Researcher: The target is a bacterial ABM domain-containing protein.

Target sequence: MNLYYDLLPGIDQQAYQEWAKKAIAFVMQSPGLIEFRANRNVLGSPFVRSTTVWQTLTDWANFAQSEEWEKIAAELRDSFGVNIRVEIWGPSPIVPEPLRPKK

Starting minibinder sequence: SSNIDAFALTRLVAIVVKVYAENGGNLSDEELEEAIERAIEFVEENMKSGDSFDDEDDLREARRHTRRAIRRIRAAR

The predicted pose of the binder on its target:
Amino acid sequence: MNLYYDLLPGIDQQAYQEWAKKAIAFVMQSPGLIEFRANRNVLGSPFVRSTTVWQTLTDWANFAQSEEWEKIAAELRDSFGVNIRVEIWGPSPIVPEPLRPKK
Amino acid sequence: SSNIDAFALTRLVAIVVKVYAENGGNLSDEELEEAIERAIEFVEENMKSGDSFDDEDDLREARRHTRRAIRRIRAAR
Repeated sequence: MNLYYDLLPGIDQQAYQEWAKKAIAFVMQSPGLIEFRANRNVLGSPFVRSTTVWQTLTDWANFAQSEEWEKIAAELRDSFGVNIRVEIWGPSPIVPEPLRPKK
Repeated sequence: SSNIDAFALTRLVAIVVKVYAENGGNLSDEELEEAIERAIEFVEENMKSGDSFDDEDDLREARRHTRRAIRRIRAAR
């Protein structure tokens, strides 16, 4: 799952960091999570990209339906984020897992 | 023209995905449409203020996104 957003101007940075810590803690303890990544867009908007990778689609669905995630997502929407978008990507049939060159 | 709330759409898709998985990855087109309608009702009953399913255009787009998600899940198997 990819989550994209911009930050509202003039937000409380410490409050946003506390929110982010809570969101990461919940994501990292969620059953079936394989990987969490976060990135900032060097070209501007969307400013933040957060990526979660899940073992099964059911694991993602359980996470996405949870009351705790609903509260966390609502805080982002109500207090910190704007232009919020979500994408759900399945595996490529040709490249089902990440390819990495040898060093 | 409609701007669906990203989290409302995510919840809708997640509910339908669970129904699909609980049925062994086997839903007829009729069963899929029924699951979508039940999921829309659930989301609308449990959404806070700011519900993005405000009109028929939003509902049509939400259904279209959900059908596409299930087709892509089937194709990825």

Modeller: All structures and binding outcomes here are computed predictions, not measurements.

Researcher: The first round pairs Phe7→Ala with Arg11→Lys in the binder's first helix. Which binds more tightly, this variant or the starting design?

Modeller: The starting design is predicted to. Its Phe7 rests against the target's Leu3, Ala73, Leu76, Arg77 and Ile84, and its Arg11 forms a salt bridge with target Glu70. The variant has no reliable bound arrangement. Losing the ring is a plausible cause, but the substitutions aren't separated.

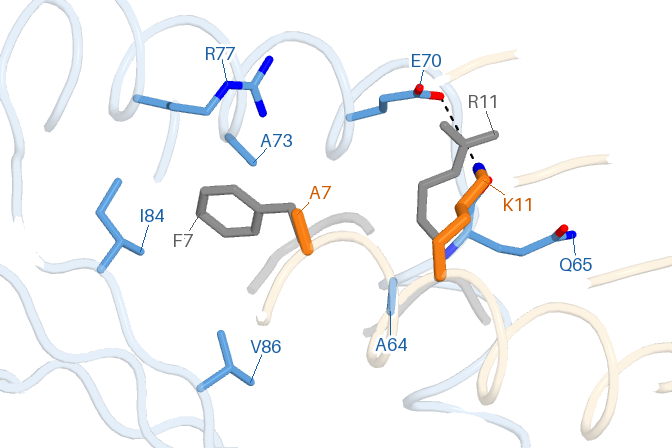
Phe7→Ala and Arg11→Lys near target Glu70, Ala73 and Ile84, with old side chains gray, new ones orange and target residues blue. Dashes in these pictures mark polar contacts in a single prediction; some don't hold up in repeat predictions, and the text doesn't count them.

Researcher: Does Asp5→Asn, in the binder loop before that helix, improve affinity?

Modeller: No, predicted affinity is steady, so Asp5 stays. Neutral asparagine gives up the salt bridge to target Arg77, while binder Arg11 gains contact with target Gln65. That bridge seems dispensable.

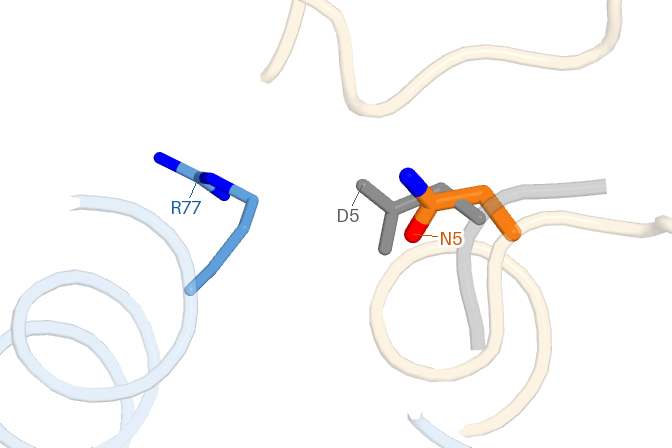
Asp5→Asn beside target Arg77.

Researcher: Should I worry about Phe7→Asp, or welcome it?

Modeller: Binding is predicted to worsen, so Phe7 stays. The binder can no longer be placed with confidence. Although target Arg77 is nearby, a short, charged side chain probably cannot replace a ring in this largely hydrophobic patch.

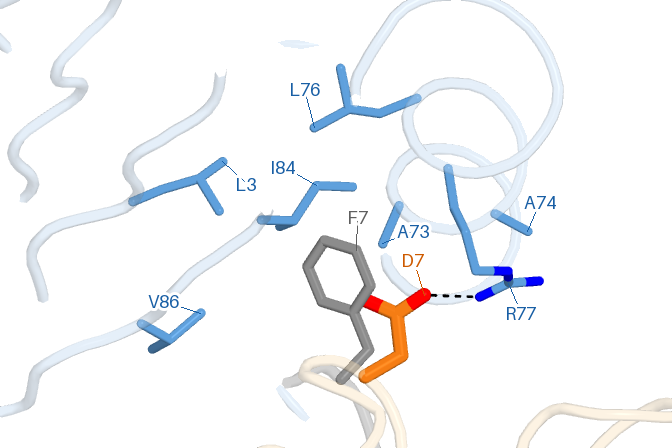
Phe7→Asp among target Leu3, Leu76, Arg77 and Ile84.

Researcher: How does Ala14→Ile, further along the binder's first helix, change affinity?

Modeller: The prediction is a drop, so it is set aside. Alanine's methyl group sits against target Trp60 and Ala61, whereas isoleucine leaves the docking uncertain. There may be too little room for a branched side chain.

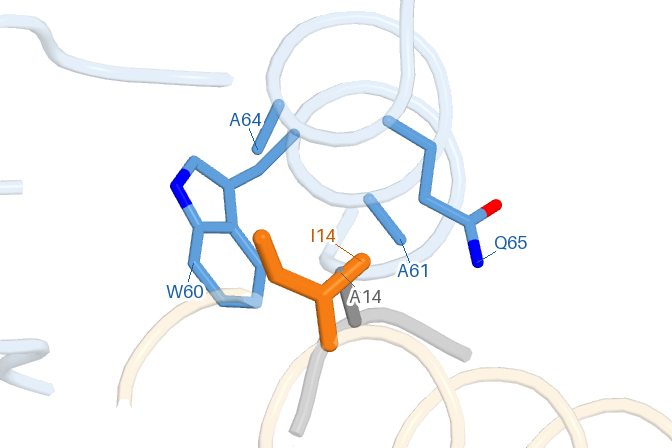
Ala14→Ile facing target Trp60, Ala61, Ala64 and Gln65.

Researcher: Compare Lys18→Arg, in the same helix, with the best design so far. Which binds more tightly?

Modeller: Neither; they are modelled as equivalent, and lysine stays. Both residues lie against target Ala61, Asn62 and Gln65, hydrogen bonding to Asn62 and Gln65. New contacts elsewhere, including a salt bridge from binder Lys48 to target Asp78, bring no evident gain.

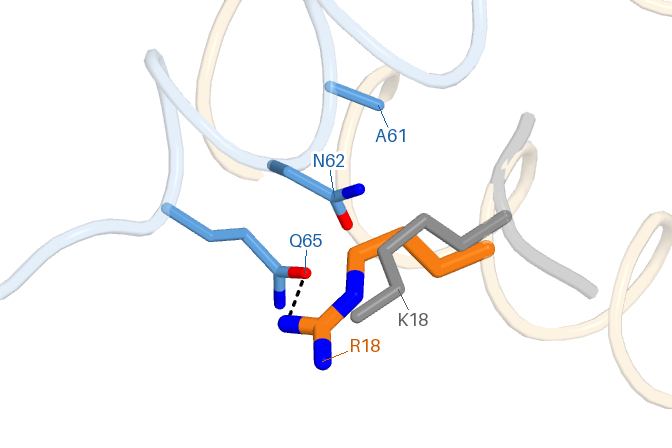
Lys18→Arg beside target Ala61, Asn62 and Gln65.

Researcher: Does Ile73→Phe, in the binder's third helix, improve affinity?

Modeller: No, computed affinity holds level, so it isn't adopted. Either side chain touches target Leu57, suggesting that isoleucine already supplies enough hydrophobic surface.

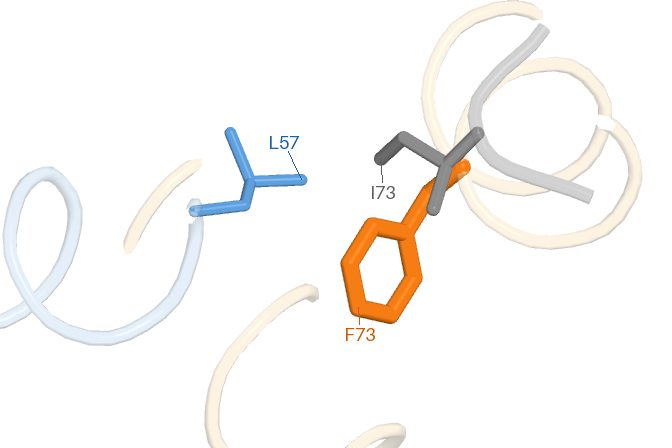
Ile73→Phe next to target Leu57.

Researcher: Is Phe7→Glu a risk to binding or a help?

Modeller: It is expected to weaken binding and is discarded. The ring's packing gives way to an uncertain complex. Glutamate reaches further than aspartate, but presumably pays a similar price for bringing charge into hydrophobic surroundings.

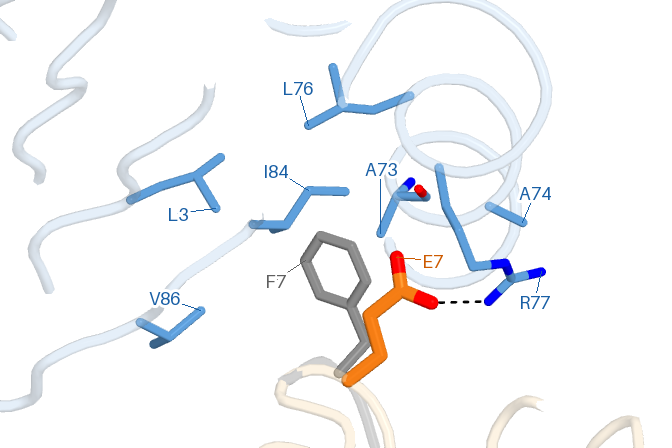
Phe7→Glu among target Leu3, Leu76, Arg77 and Ile84.

Researcher: What does Ala14→Leu do to affinity?

Modeller: It lowers predicted affinity, so alanine remains. Where alanine fits against target Trp60 and Ala61, leucine yields no dependable placement. Moving the branch away from the backbone doesn't rescue the fit, which points to bulk as the problem.

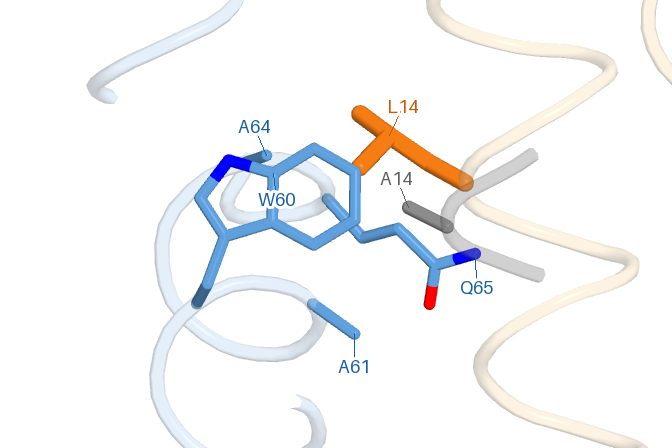
Ala14→Leu facing target Trp60, Ala61, Ala64 and Gln65.

Researcher: Which binds more tightly, the variant with Ile15→Gln in the first helix or the best design so far?

Modeller: The predictions don't separate them, and isoleucine stays. Glutamine keeps the contact with target Gln65 and adds a hydrogen bond to it, while binder Asp5 loses its bridge to target Arg77. The new bond may merely replace bonds to water.

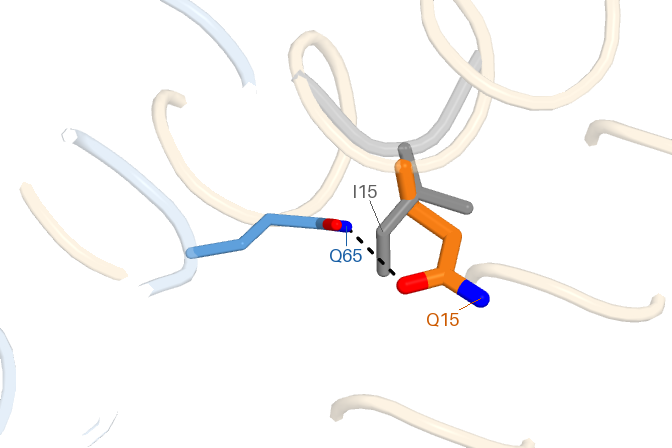
Ile15→Gln beside target Gln65.

Researcher: Does Lys18→Leu improve the binder's affinity?

Modeller: Yes, predicted affinity improves, making this the best design so far. Leucine still lies against target Ala61, Asn62 and Gln65, without lysine's hydrogen bonds, and binder Thr10 gains contact with target Val86. Since arginine keeps those bonds without benefit, nonpolar packing seems more useful here, perhaps because leucine sheds water more easily.

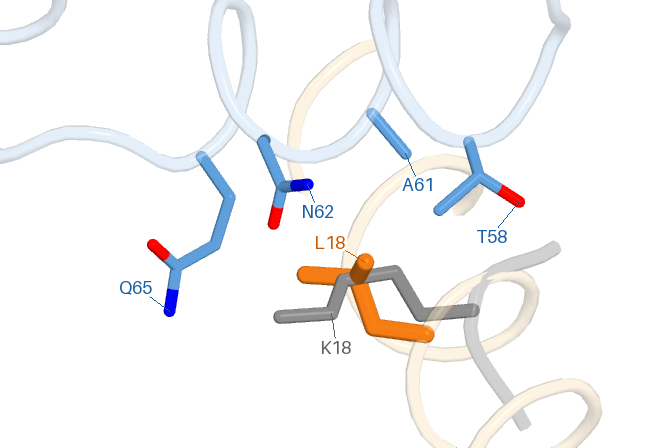
Lys18→Leu near target Thr58, Ala61, Asn62 and Gln65.

Researcher: This round combines Asn46→His in the binder's second helix with Lys48→Ser in the following loop. Should I worry about them, or welcome them?

Modeller: They are predicted to enhance binding, and both carry forward. Asn46 only grazes target Glu70, and histidine has no lasting contact. Lys48 has none either, but serine hydrogen bonds to Glu70. Binder Thr10 loses target Val86. The new bond may explain the gain, though neither substitution is tested alone.

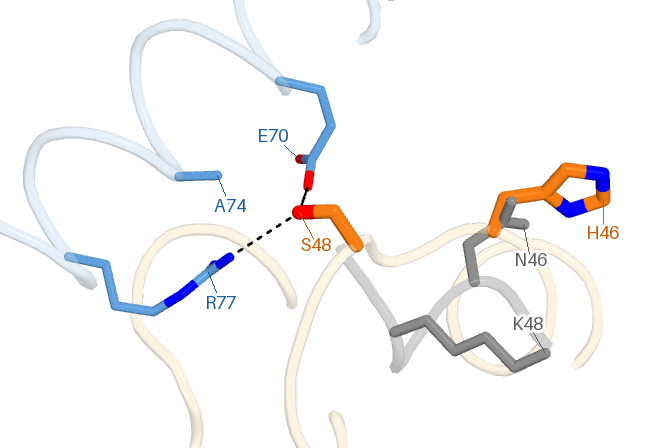
Lys48→Ser and Asn46→His near target Glu70, Ala74 and Arg77.

Researcher: How does Ala6→Pro, at the start of the binder's first helix, change affinity?

Modeller: It raises modelled affinity and is kept. Alanine touches target Ile84, Arg85 and Val86, and proline only Ile84, so contacts don't explain the gain. Proline often suits a helix's first turn and may steady the backbone beside binder Phe7.

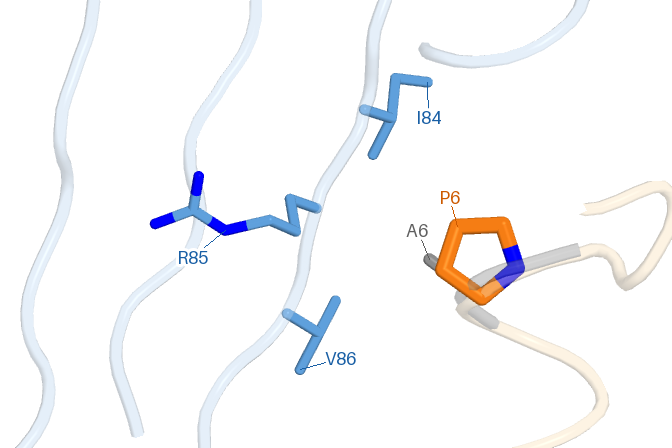
Ala6→Pro beside target Ile84, Arg85 and Val86.

Researcher: Set Asp55→Thr, in a binder loop, against the best design so far. Which binds more tightly?

Modeller: The variant is predicted to, so threonine carries forward. Neither residue holds a contact with the target. Binder Thr10 regains target Val86, but how this distant substitution helps is unclear.

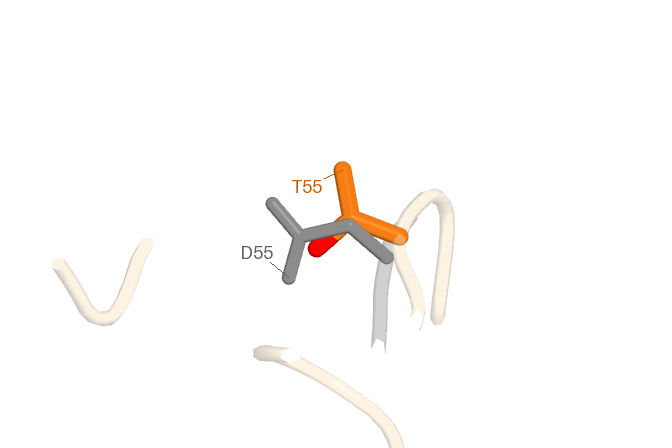
Asp55→Thr, with no target residue close enough to draw.

Researcher: Do Phe7→Tyr and Ala21→Ser, both in the binder's first helix, improve affinity?

Modeller: No, predicted affinity drops sharply, and neither is kept. Tyrosine retains target Leu3, Ala73 and Ile84 but loses Leu76, Arg77 and Val86. Serine hydrogen bonds to target Thr58, which alanine only brushes. Binder Leu18 loses its contact with Thr58, while binder Pro6 gains Val86. Tyrosine's hydroxyl may fit the hydrophobic patch poorly, but serine could share the blame.

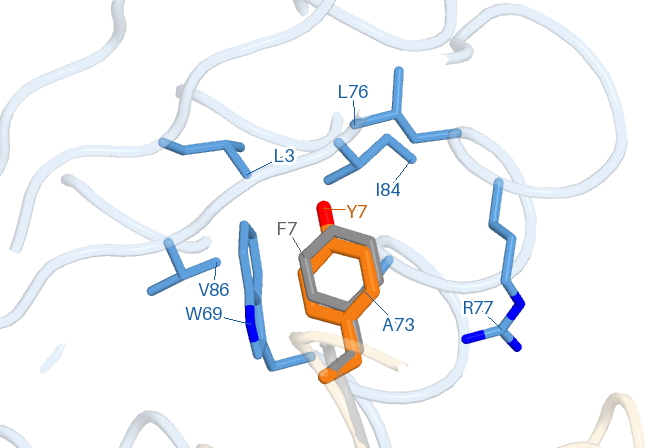
Phe7→Tyr among target Leu3, Ala73, Leu76 and Ile84.

Researcher: What is the effect of Ala14→Met on affinity?

Modeller: A large predicted loss, so alanine stays. It now nestles against target Trp60, Ala61, Ala64 and Gln65, and with methionine no convincing complex emerges. Even a flexible side chain appears too big here.

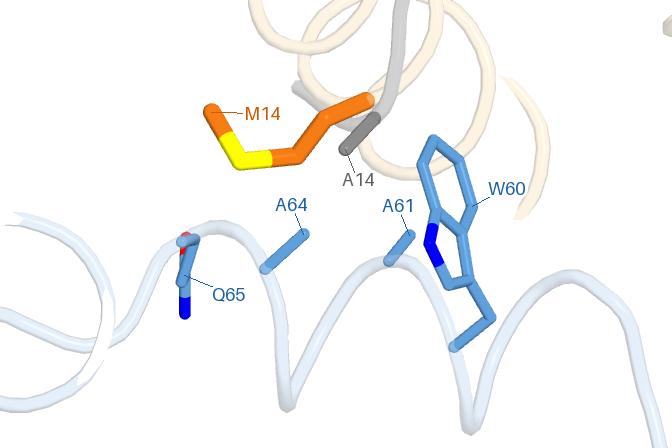
Ala14→Met facing target Trp60, Ala61, Ala64 and Gln65.

Researcher: Take Ala21→Leu together with Ala76→Met in the binder's third helix. Does that variant or the best design so far bind more tightly?

Modeller: The variant does in the predictions, and both substitutions are kept. Ala21 scarcely reaches target Thr58, whereas leucine packs against Leu57 and Thr58. Methionine reaches target Gly90, where alanine has no stable contact. Binder Thr10 loses target Trp60. The longer side chains plausibly bury more surface, though their separate contributions are unknown.

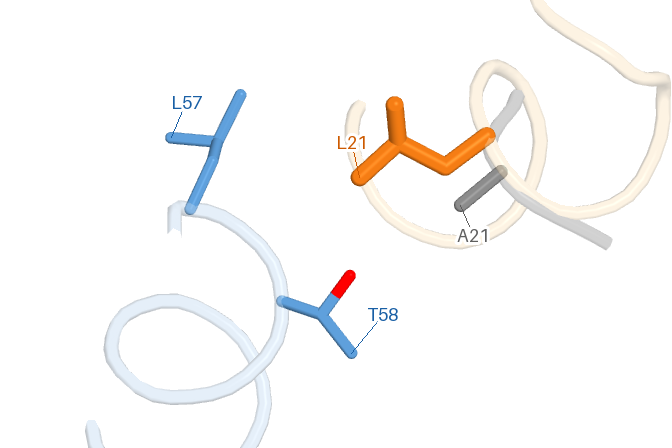
Ala21→Leu beside target Leu57 and Thr58.

Researcher: Is Met47→Ser, in the loop after the binder's second helix, a risk or a help?

Modeller: It seems to leave predicted binding alone, so methionine stays. Met47 leans on target Glu70 and serine hardly reaches it, suggesting that this packing contributes little.

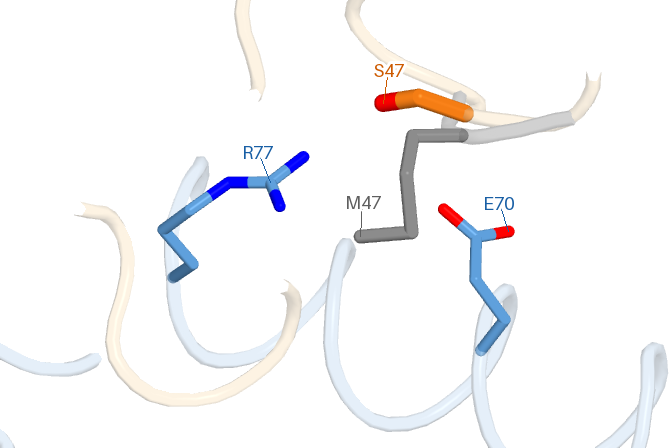
Met47→Ser near target Glu70 and Arg77.

Researcher: Does combining Phe7→Ile with Ala14→Met improve affinity?

Modeller: No, computed affinity falls steeply, and both are dropped. Phe7 sits in the patch around target Leu76 and Ala14 against target Trp60, but the variant can't be positioned reliably. Ala14→Met is already very damaging alone, so this says little about isoleucine at position 7.

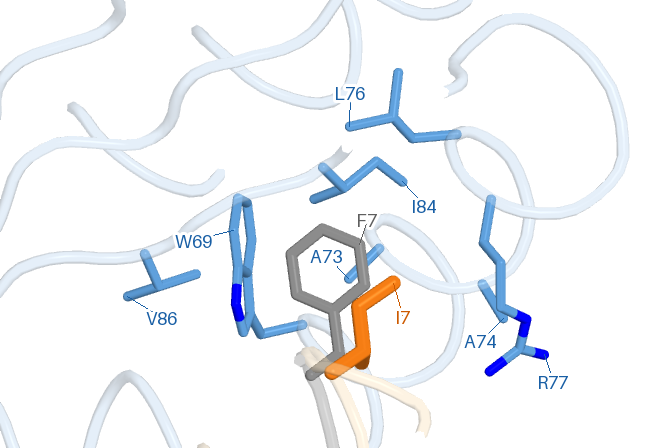
Phe7→Ile among target Ala73, Leu76, Arg77 and Ile84.

Researcher: Should I be wary or hopeful about Arg11→Gln with Ile15→Ser in the binder's first helix?

Modeller: Binding is predicted to worsen, so neither is adopted. Arg11 lies against target Gln65 and Glu70 and hydrogen bonds to the Gln65 backbone, while Ile15 also touches Gln65. Their replacements only skim the target. Binder Ala14 loses contact with Gln65, although binder Phe42 gains it. Shorter side chains probably cover this surface less well, but either substitution could be responsible.

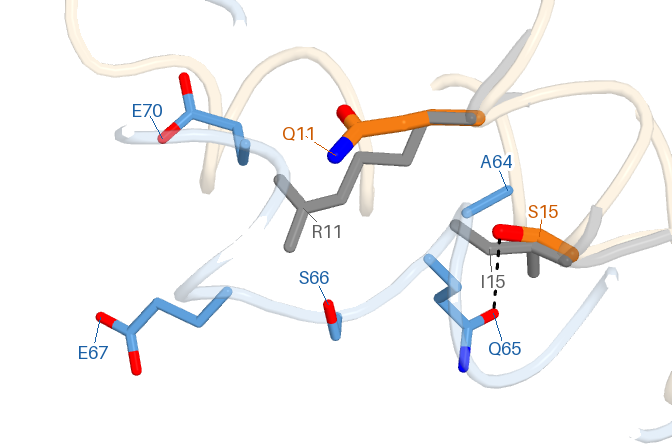
Arg11→Gln and Ile15→Ser near target Ala64, Gln65, Ser66 and Glu70.

Researcher: Which design is best overall?

Modeller: The one carrying Ala6→Pro, Lys18→Leu, Ala21→Leu, Asn46→His, Lys48→Ser, Asp55→Thr and Ala76→Met. It is predicted to bind far better than the start, with a confidently modelled interface.

Final sequence: SSNIDPFALTRLVAIVVLVYLENGGNLSDEELEEAIERAIEFVEEHMSSGDSFDTEDDLREARRHTRRAIRRIRAMR

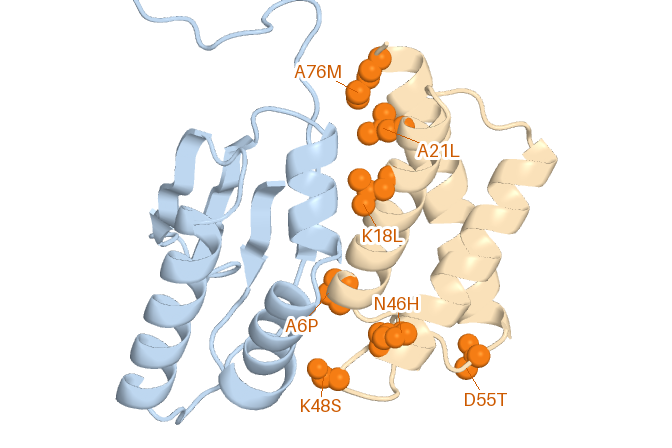
The final complex, with the target pale blue, the binder pale orange and side chains that differ from the start as orange spheres.

Researcher: What does this target want from a binder?

Modeller: The predictions favor an interface carried by the binder's first helix. At position 7 they prefer phenylalanine, set among target Leu3, Ala73, Leu76, Arg77, Ile84 and Val86. Acidic residues fare worse there, as do alanine, tyrosine and isoleucine, though those appear only in paired substitutions. Position 14, against target Trp60 and Ala61, favors a small alanine over isoleucine, leucine or methionine.

Nonpolar bulk is welcome further along, with leucine at binder position 18 and the combination of Leu21 and Met76. The predictions also favor keeping binder Arg11 and Ile15 together over target Gln65, and having Ser48, introduced with His46, within hydrogen-bonding reach of target Glu70. Binder Pro6 and Thr55 help for reasons the contacts don't settle. Above all, the predictions argue against negative charge at position 7, bulk at position 14, and assuming that an extra hydrogen bond or salt bridge will improve a design.